The binder covers a mostly nonpolar patch on its target, built from a helix, the edges of neighbouring strands and a loop with an exposed phenylalanine. The target is ribosomal large subunit pseudouridine synthase A from Gammaproteobacteria, an enzyme that converts specific uridines in RNA to pseudouridine. Every structure and every change in binding described here is computed, not measured.

Target sequence: MSNIEILYQHADFWVVVKPAGESFHSEDGVGFAQRLQNTFPEQTFYPVHRLDKMTSGIMLFATHKQAAAQFGAMFAEHQFEKRYLAVSASKPKKKQGTIAGAMQPSRRGQWKLTSQGDNFAVTQLFSVAFERKRYFFLRPLTGKTHQIRVALKSLGAPILGDTRYSGGEADRGYLHAYSLAFTWQAQAYAFQAWPEQGEAFSAAAKAICQTHFFEPSLSWPKFTIPKKNTSPL
Starting binder sequence: GLLEFLDRLLEILEEYVPKRNQPVAKRALAVMRAIGDPEDPDFKRVRRVLARVIIAGIRGDRRRERRAARRLRRVVARAERRARRR

The predicted pose of the binder on its target:
């Protein structure tokens, strides 16, 4: 519709693109979920996952309660293949690999990684330097609050524009949910969307990412998430 | 998939790689398509060197682009010979 990008309309789900800087829920005004519902008043949407306010990119919404419950279980069981793009103005301590740790609350609404605890988070990444910035292609294996922002902060490469995690001021926070893939009722679905906001997400940066990251033989390290007795949801 | 990736690289190399080296870059894409398996060692080697040419082109780094293009000629020629025997 006029200002919401719709990638796909299925009887059970829609795939849409959230812009950078819009809250998901209306904590301080109309959020993205409500704006989607207002834009398509004859369709019912059920949120099944979230993105941070600063984060742009692909989102899935269920269209009825049964689909919402199934998608919720699929997120909890890590049945989605997700990829993110991020940019930092700083060189990371580690240019590629796996960042793993327990997530714990910190001061001022922040989170941190620690060696102890059950709230385990795993993020895998590749990166390339371009135009005095570091571009990251990220595979989260878990879906913890601020997970990618904390992982990149821990590498000394906070996300550009992420003022909560020392990324400095910029025209946006440079985190984007680039692709989502899953199987629904025995059929494979895969979606991708290049970010349309941010000067650092330029045509040349897109060419770098297409050449360096989006090749079919890109080999993510194997990682087994430690099994724990955890509450549902 | 593979074909979409190779099509994307073709668009990029036509925009960023100097015209003198576009023929060998296009040969690299053709041999990668002929091999067809991204896990094949020749595919990986051609892809890696082709990526160096393209990235140097995007950066405008003529010295690195020329060096990578010379290596690409050797790697492509070898891969072409081995692909014909399959």
């Amino acid at each position: 519709m006029s200002n919401i990008e719709i990638l796909y309309q299925h009887a059970d789900f829609w795939v849409v693109v959230k812009p950078a800087g819009e809250s998901f829920h209306s904590e301080d005004g109309v959020g993205f979920a409500q704006r989607l519902q207002n834009t398509f008043p004859e369709q019912t949407f059920y949120p099944v996952h979230r993105l941070d306010k600063m984060t742009s990119g692909i989102m899935l919404f269920a269209t009825h309660k049964q689909a919402a419950a199934q998608f919720g279980a699929m997120f909890a069981e890590h049945q989605f293949e997700k990829r993110y793009l991020a940019v930092s103005a700083s060189k990371p301590k580690k240019k590629q690999g796996t960042i793993a740790g327990a997530m714990q609350p910190s001061r001022r609404g922040q989170w941190k990684l620690t060696s102890q605890g059950d709230n385990f988070a795993v993020t895998q990444l590749f990166s390339v330097a371009f135009e005095r910035k570091r571009y990251f292609f990220l595979r989260p294996l878990t879906g913890k609050t601020h997970q990618i922002r904390v992982a990149l902060k821990s590498l000394g490469a906070p996300i550009l524009g992420d003022t909560r995690y020392s990324g400095g001021e910029a025209d946006r926070g440079y985190l984007h949910a680039y692709s989502l893939a899953f199987t629904w009722q025995a059929q494979a679905y895969a979606f991708q969307a290049w970010p349309e906001q941010g000067e650092a997400f330029s045509a040349a940066a897109k060419a770098i990412c297409q050449t360096h990251f989006f090749e079919p033989s890109l080999s993510w390290p194997k990682f087994t998430i430690p099994k724990k007795n955890t509450s549902p949801l | 998939g593979l074909l979409e990736f190779l099509d994307r690289l073709l668009e990029i190399l036509e925009e960023y790689v100097p015209k003198r080296n576009q023929p060998v870059a296009k040969r690299a894409l053709a041999v990668m398509r002929a091999i067809g398996d991204p896990e094949d060692p020749d595919f990986k080697r051609v892809r890696r060197v082709l990526a160096r040419v393209i990235i140097a082109g995007i950066r405008g780094d003529r010295r690195r682009e020329r060096r990578a293009a010379r290596r690409l000629r050797r790697v492509v020629a070898r891969a072409e010979r081995r692909a014909r025997r399959r």

On the target, A203, A204, A207, I208, Q210 and T211 lie in the helix, F130 and Q192 in strands, and F214 in the loop leading to P216 and S217. The binder meets them with helix 1, helix 3 and the loop before helix 3. The starting design is the first template; a variant that ranks better replaces it.

The first variant carries F5L and R47Y. In the template, binder F5 on helix 1 packs on target F214, E215 and P216, while R47 on helix 3 packs on E215 and forms a salt bridge with it. The pair is predicted to be strongly destabilizing for binding, so the template stays. The model settles on no reliable placement, leaving no new contacts to read. Tyrosine cannot replace arginine's charge pairing with E215, which may contribute.

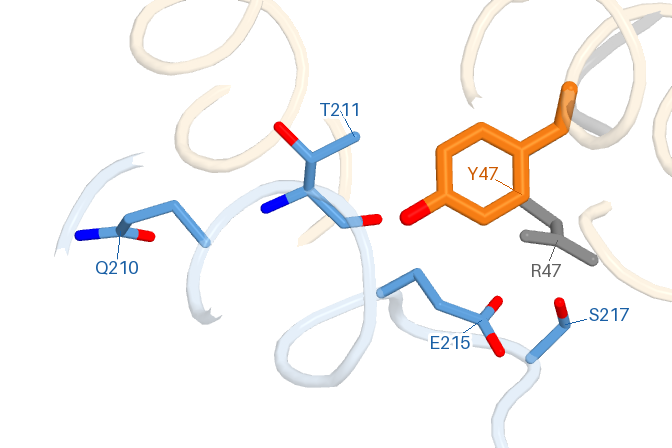
Close-up of R47Y laid onto the earlier design's pose, with the old side chain gray, the new one orange and target residues Q210, T211, E215 and S217 blue. These views use one predicted model apiece and draw its polar contacts as dashes; the discussion ignores those that don't recur across predictions.

The next variant pairs R8F with R47Y. R8, on helix 1, packs on target Q210; R47 again holds E215. The predicted effect on binding, judged against the template, is a large reduction, and the template is kept. Again no dependable pose emerges. Both mutations remove a positive charge, and the lost pairing with E215 is again a plausible cost.

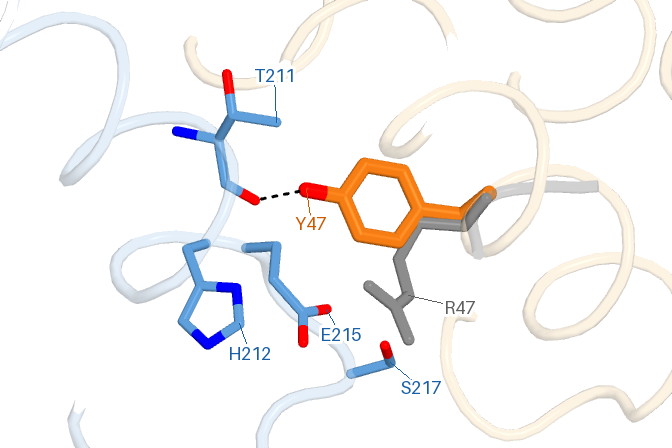
Close-up of R47Y with target residues T211, H212, E215 and S217.

F5N and I54Y come next. F5 covers F214, E215 and P216, and I54, on helix 3, packs on T211. Predicted affinity is greatly diminished versus the template, which remains in place. The binder's position is not resolved with confidence. Asparagine is short and polar, so it probably covers F214 and P216 poorly, though I54Y may matter as much.

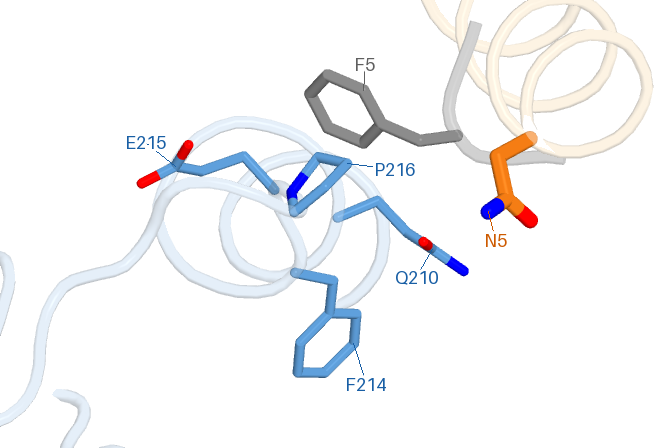
Close-up of F5N laid onto the earlier design's pose, with target residues Q210, F214, E215 and P216.

Another variant combines F5L with I55M. F5 has the same contacts as before; I55, on helix 3, packs on I208, T211 and H212. Relative to the template, predicted binding deteriorates sharply, and the mutations are dropped. The binder now sits differently: L5 packs on Q187, and M55 on E81, A181 and F182. The contacts do not show which mutation accompanies the shift, or why.

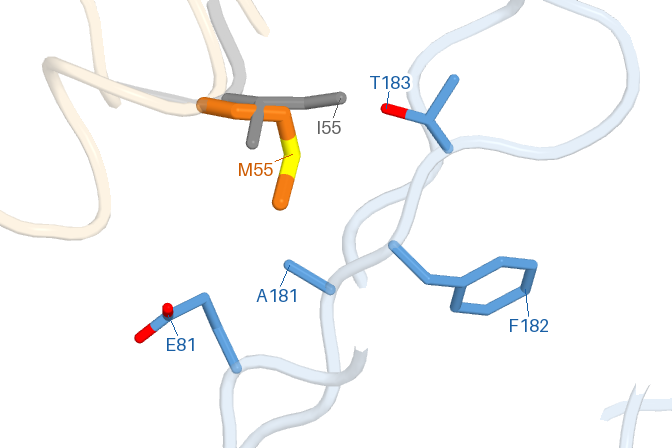
Close-up of I55M, the old binder laid onto the new pose, with target residues E81, A181, F182 and T183.

The following variant holds I12V and Y16R, both on helix 1. I12 packs on A207 and Q210, and Y16 packs on A207. With these mutations, the binder's predicted affinity moves far downward; the template is unchanged. No trustworthy arrangement is found. Arginine places a charge where the template has an aromatic ring against a small nonpolar alanine, a likely poor exchange.

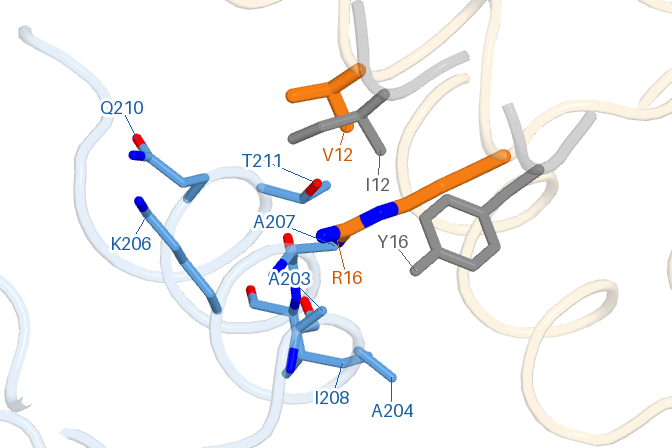
Close-up of Y16R and I12V laid onto the earlier design's pose, with target residues A203, A204, K206, A207, I208, Q210 and T211.

E39Y and I55V are made together. E39, in the loop before helix 3, only grazes S217, while I55 packs on I208, T211 and H212. Against the target, this form is predicted to perform better than the template, and it becomes the new template. Y39 makes slight contact with P216, and V55 keeps only I208. Since contacts at 55 shrink, they do not explain the gain, and the two mutations cannot be separated.

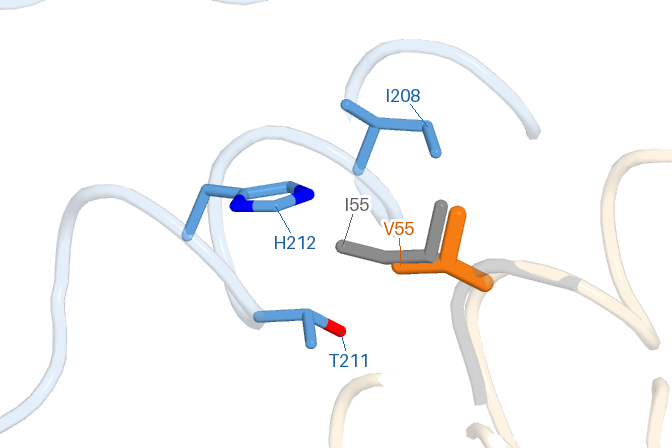
Close-up of I55V with target residues I208, T211 and H212.

The next variant has L9A and I58M. L9, on helix 1, packs on T211; I58, on helix 3, packs on F130, A207 and I208. The pair is predicted to be heavily destabilizing for binding, and the template stands. The modelled complex is too uncertain to give contacts. Alanine is much smaller than leucine and probably leaves nonpolar surface uncovered.

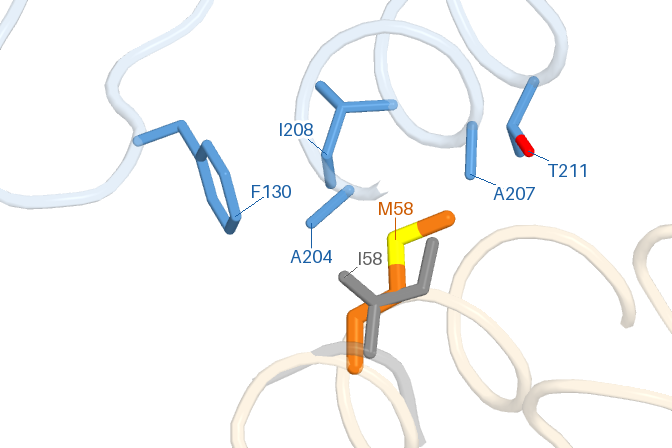
Close-up of I58M laid onto the earlier design's pose, with target residues F130, A204, A207, I208 and T211.

Three mutations follow: F5K, R8Q and R47H. In the current template, F5 packs on F214, R8 packs on Q210, and R47 only brushes S217, its salt bridge to E215 already absent. The predicted effect on binding, against the template, is an improvement, and all three are carried forward. K5 hydrogen-bonds to Q192 and packs on F214 and P216; Q8 lightly touches Q192 and Q210; H47 hydrogen-bonds to the backbone of T211 and packs on F214. L2 gains packing on P216, and L6 and L9 on F214. Plausibly, K5 and H47 help by adding polar contacts while still covering F214, but the trio is untested piece by piece.

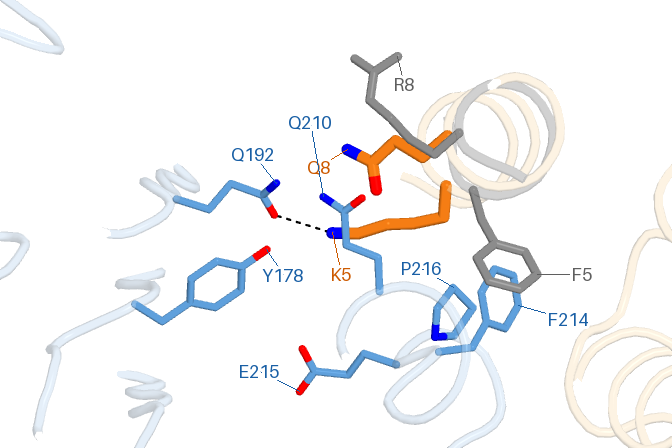
Close-up of F5K and R8Q with target residues Y178, Q192, Q210, F214, E215 and P216.

I12F is paired with Y39E. I12 packs on A207 and Q210, while Y39 lightly touches P216 and L218. Predicted affinity is much diminished versus the template, which is retained. No firm pose results. Phenylalanine is bulkier than isoleucine and may not fit beside A207; the return to glutamate at 39 is a second possible cause.

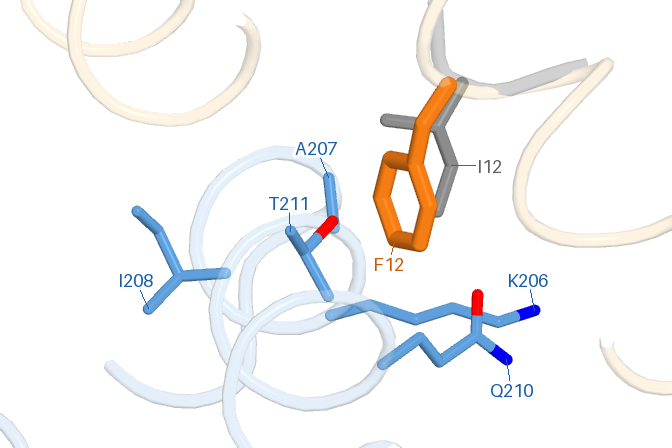
Close-up of I12F laid onto the earlier design's pose, with target residues K206, A207, I208, Q210 and T211.

The next variant carries L2E and F43T. L2, on helix 1, packs on P216, and F43, on helix 3, packs on F214. Relative to the template, predicted binding deteriorates severely, and neither mutation is kept. The interface cannot be placed reliably. Glutamate puts a charge where leucine met nonpolar proline, a probable penalty, though the loss of F43's ring is not separable from it.

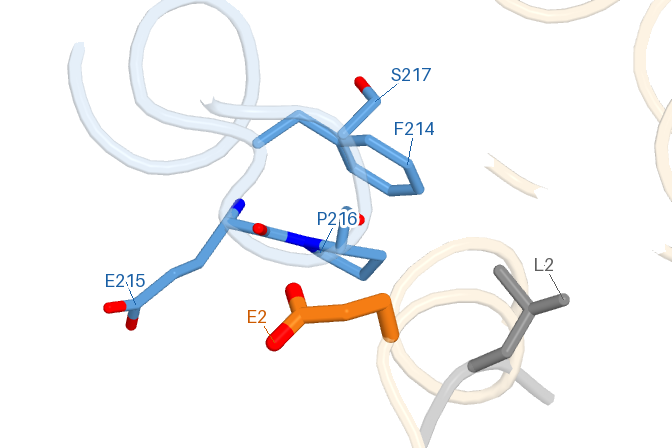
Close-up of L2E laid onto the earlier design's pose, with target residues F214, E215, P216 and S217.

L2D, L6F and F43D are combined next. L2 packs on P216, while L6, on helix 1, and F43 both pack on F214. With the three in place, predicted affinity moves steeply downward, and the template holds. The model offers no settled pose. Two acids now replace nonpolar side chains around F214 and P216, which likely weakens that cover; the share owed to L6F is unknown.

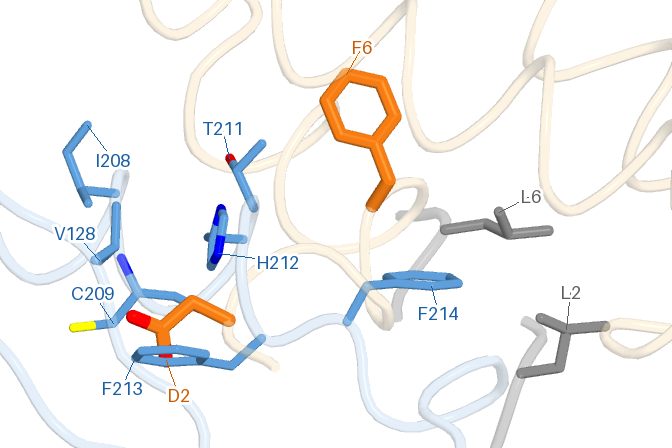
Close-up of L2D and L6F laid onto the earlier design's pose, with target residues V128, I208, C209, T211, H212, F213 and F214.

Y39M and V55I form the next variant. Y39 has slight contact with P216 and L218, and V55 packs on I208. Against the target, this form is predicted to perform better than the template, so it takes over that role. M39 packs on S217, and I55 packs on I208 and T211. P38 trades its packing on S217 for a hydrogen bond from its own backbone to that residue. Isoleucine's extra size may help by restoring contact with T211, but Y39M arrives with it.

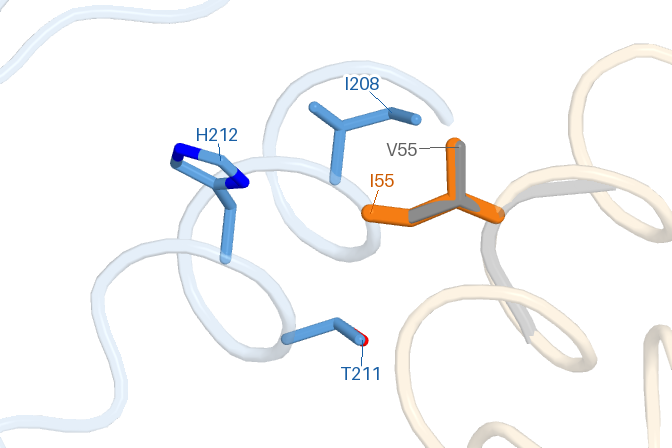
Close-up of V55I with target residues I208, T211 and H212.

Now L9V and F43Q are tried. L9 packs on T211 and F214, and F43 packs on F214. The pair is predicted to be strongly destabilizing for binding, leaving the template as it was. Its pose is unresolved. Glutamine replaces an aromatic ring with a polar chain at F214, a likely loss, while valine also trims nonpolar bulk at 9.

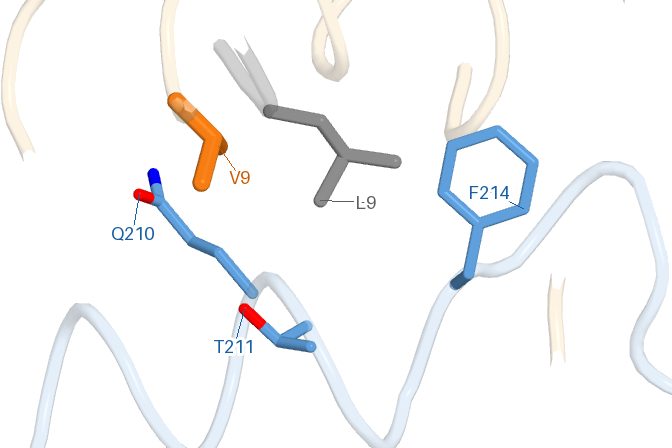
Close-up of L9V laid onto the earlier design's pose, with target residues Q210, T211 and F214.

I58L and R59Y sit side by side on helix 3. I58 packs on F130, A204, A207 and I208; R59 packs on F130 and hydrogen-bonds to the backbone of A129. The predicted effect on binding, judged against the template, is a reduction, and the template is kept. L58 loses A207, Y59 keeps F130 but not the hydrogen bond, and M32 on helix 2 no longer packs on F214. The missing hydrogen bond is one plausible cost.

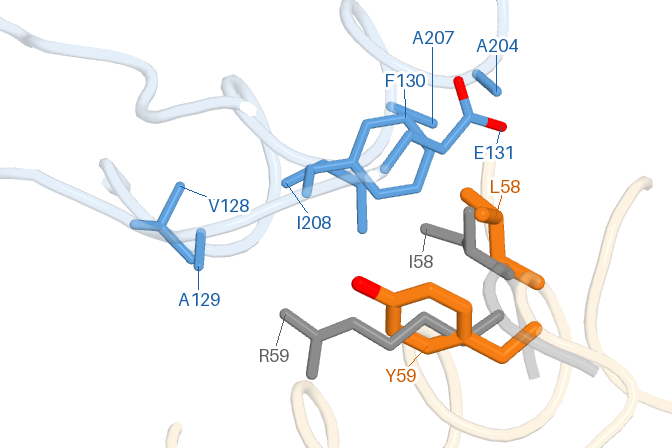
Close-up of I58L and R59Y with target residues V128, A129, F130, E131, A204, A207 and I208.

L9R is joined by F43M. L9 packs on T211 and F214, and F43 packs on F214. Predicted affinity is greatly diminished versus the template, and both mutations are set aside. R9 still packs on T211 and F214 and adds hydrogen bonds to the backbones of Q210 and T211, but M43 has no lasting contact. M39 loses S217, K44 its hydrogen bond to S219, and H47 its hydrogen bond to T211. Methionine lacks the aromatic ring of F43, which may explain part of the loss.

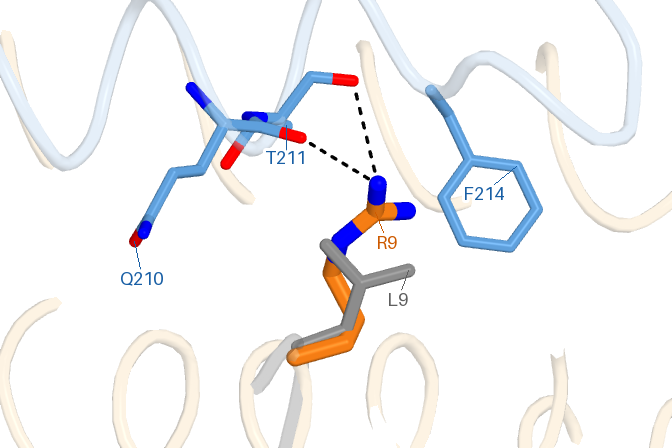
Close-up of L9R with target residues Q210, T211 and F214.

The best design overall is the variant that introduced Y39M and V55I. It is predicted to bind far better than the starting design, from which it differs by F5K, R8Q, E39M and R47H; position 55 is isoleucine again.

Final binder sequence: GLLEKLDQLLEILEEYVPKRNQPVAKRALAVMRAIGDPMDPDFKRVHRVLARVIIAGIRGDRRRERRAARRLRRVVARAERRARRR

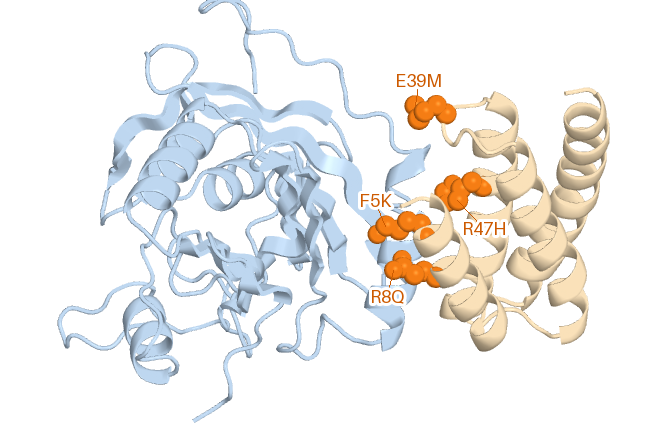
The whole final complex, target pale blue and binder pale orange, with side chains that differ from the start shown as orange spheres.

The predictions favor a binder that surrounds F214 with nonpolar side chains and adds polar contacts at the edges. L2, L6, L9 and F43 form much of that cover. Acids at 2, and alanine, valine or arginine at 9, all appear in losing combinations. Position 43 seems to want an aromatic ring: threonine, aspartate, glutamine and methionine all coincide with large predicted losses, though never alone.

Along the target helix, I12, Y16, I55 and I58 supply nonpolar contact. Valine and phenylalanine at 12, arginine at 16, and methionine or leucine at 58 bring no gain in the pairs tried. Position 55 accepts valine or isoleucine in improved designs, whereas methionine accompanies a displaced pose.

At the edges, K5 reaches Q192 while covering F214, H47 reaches the backbone of T211, and R59 that of A129. Leucine or asparagine at 5, and tyrosine at 47 or 59, fare worse in their combinations. At 39, tyrosine and then methionine accompany gains, while a return to glutamate accompanies a loss. The predictions advise against placing acids in the nonpolar patch, trimming L9 or giving up the ring at 43. Since every variant combines mutations, these remain preferences, not proven rules.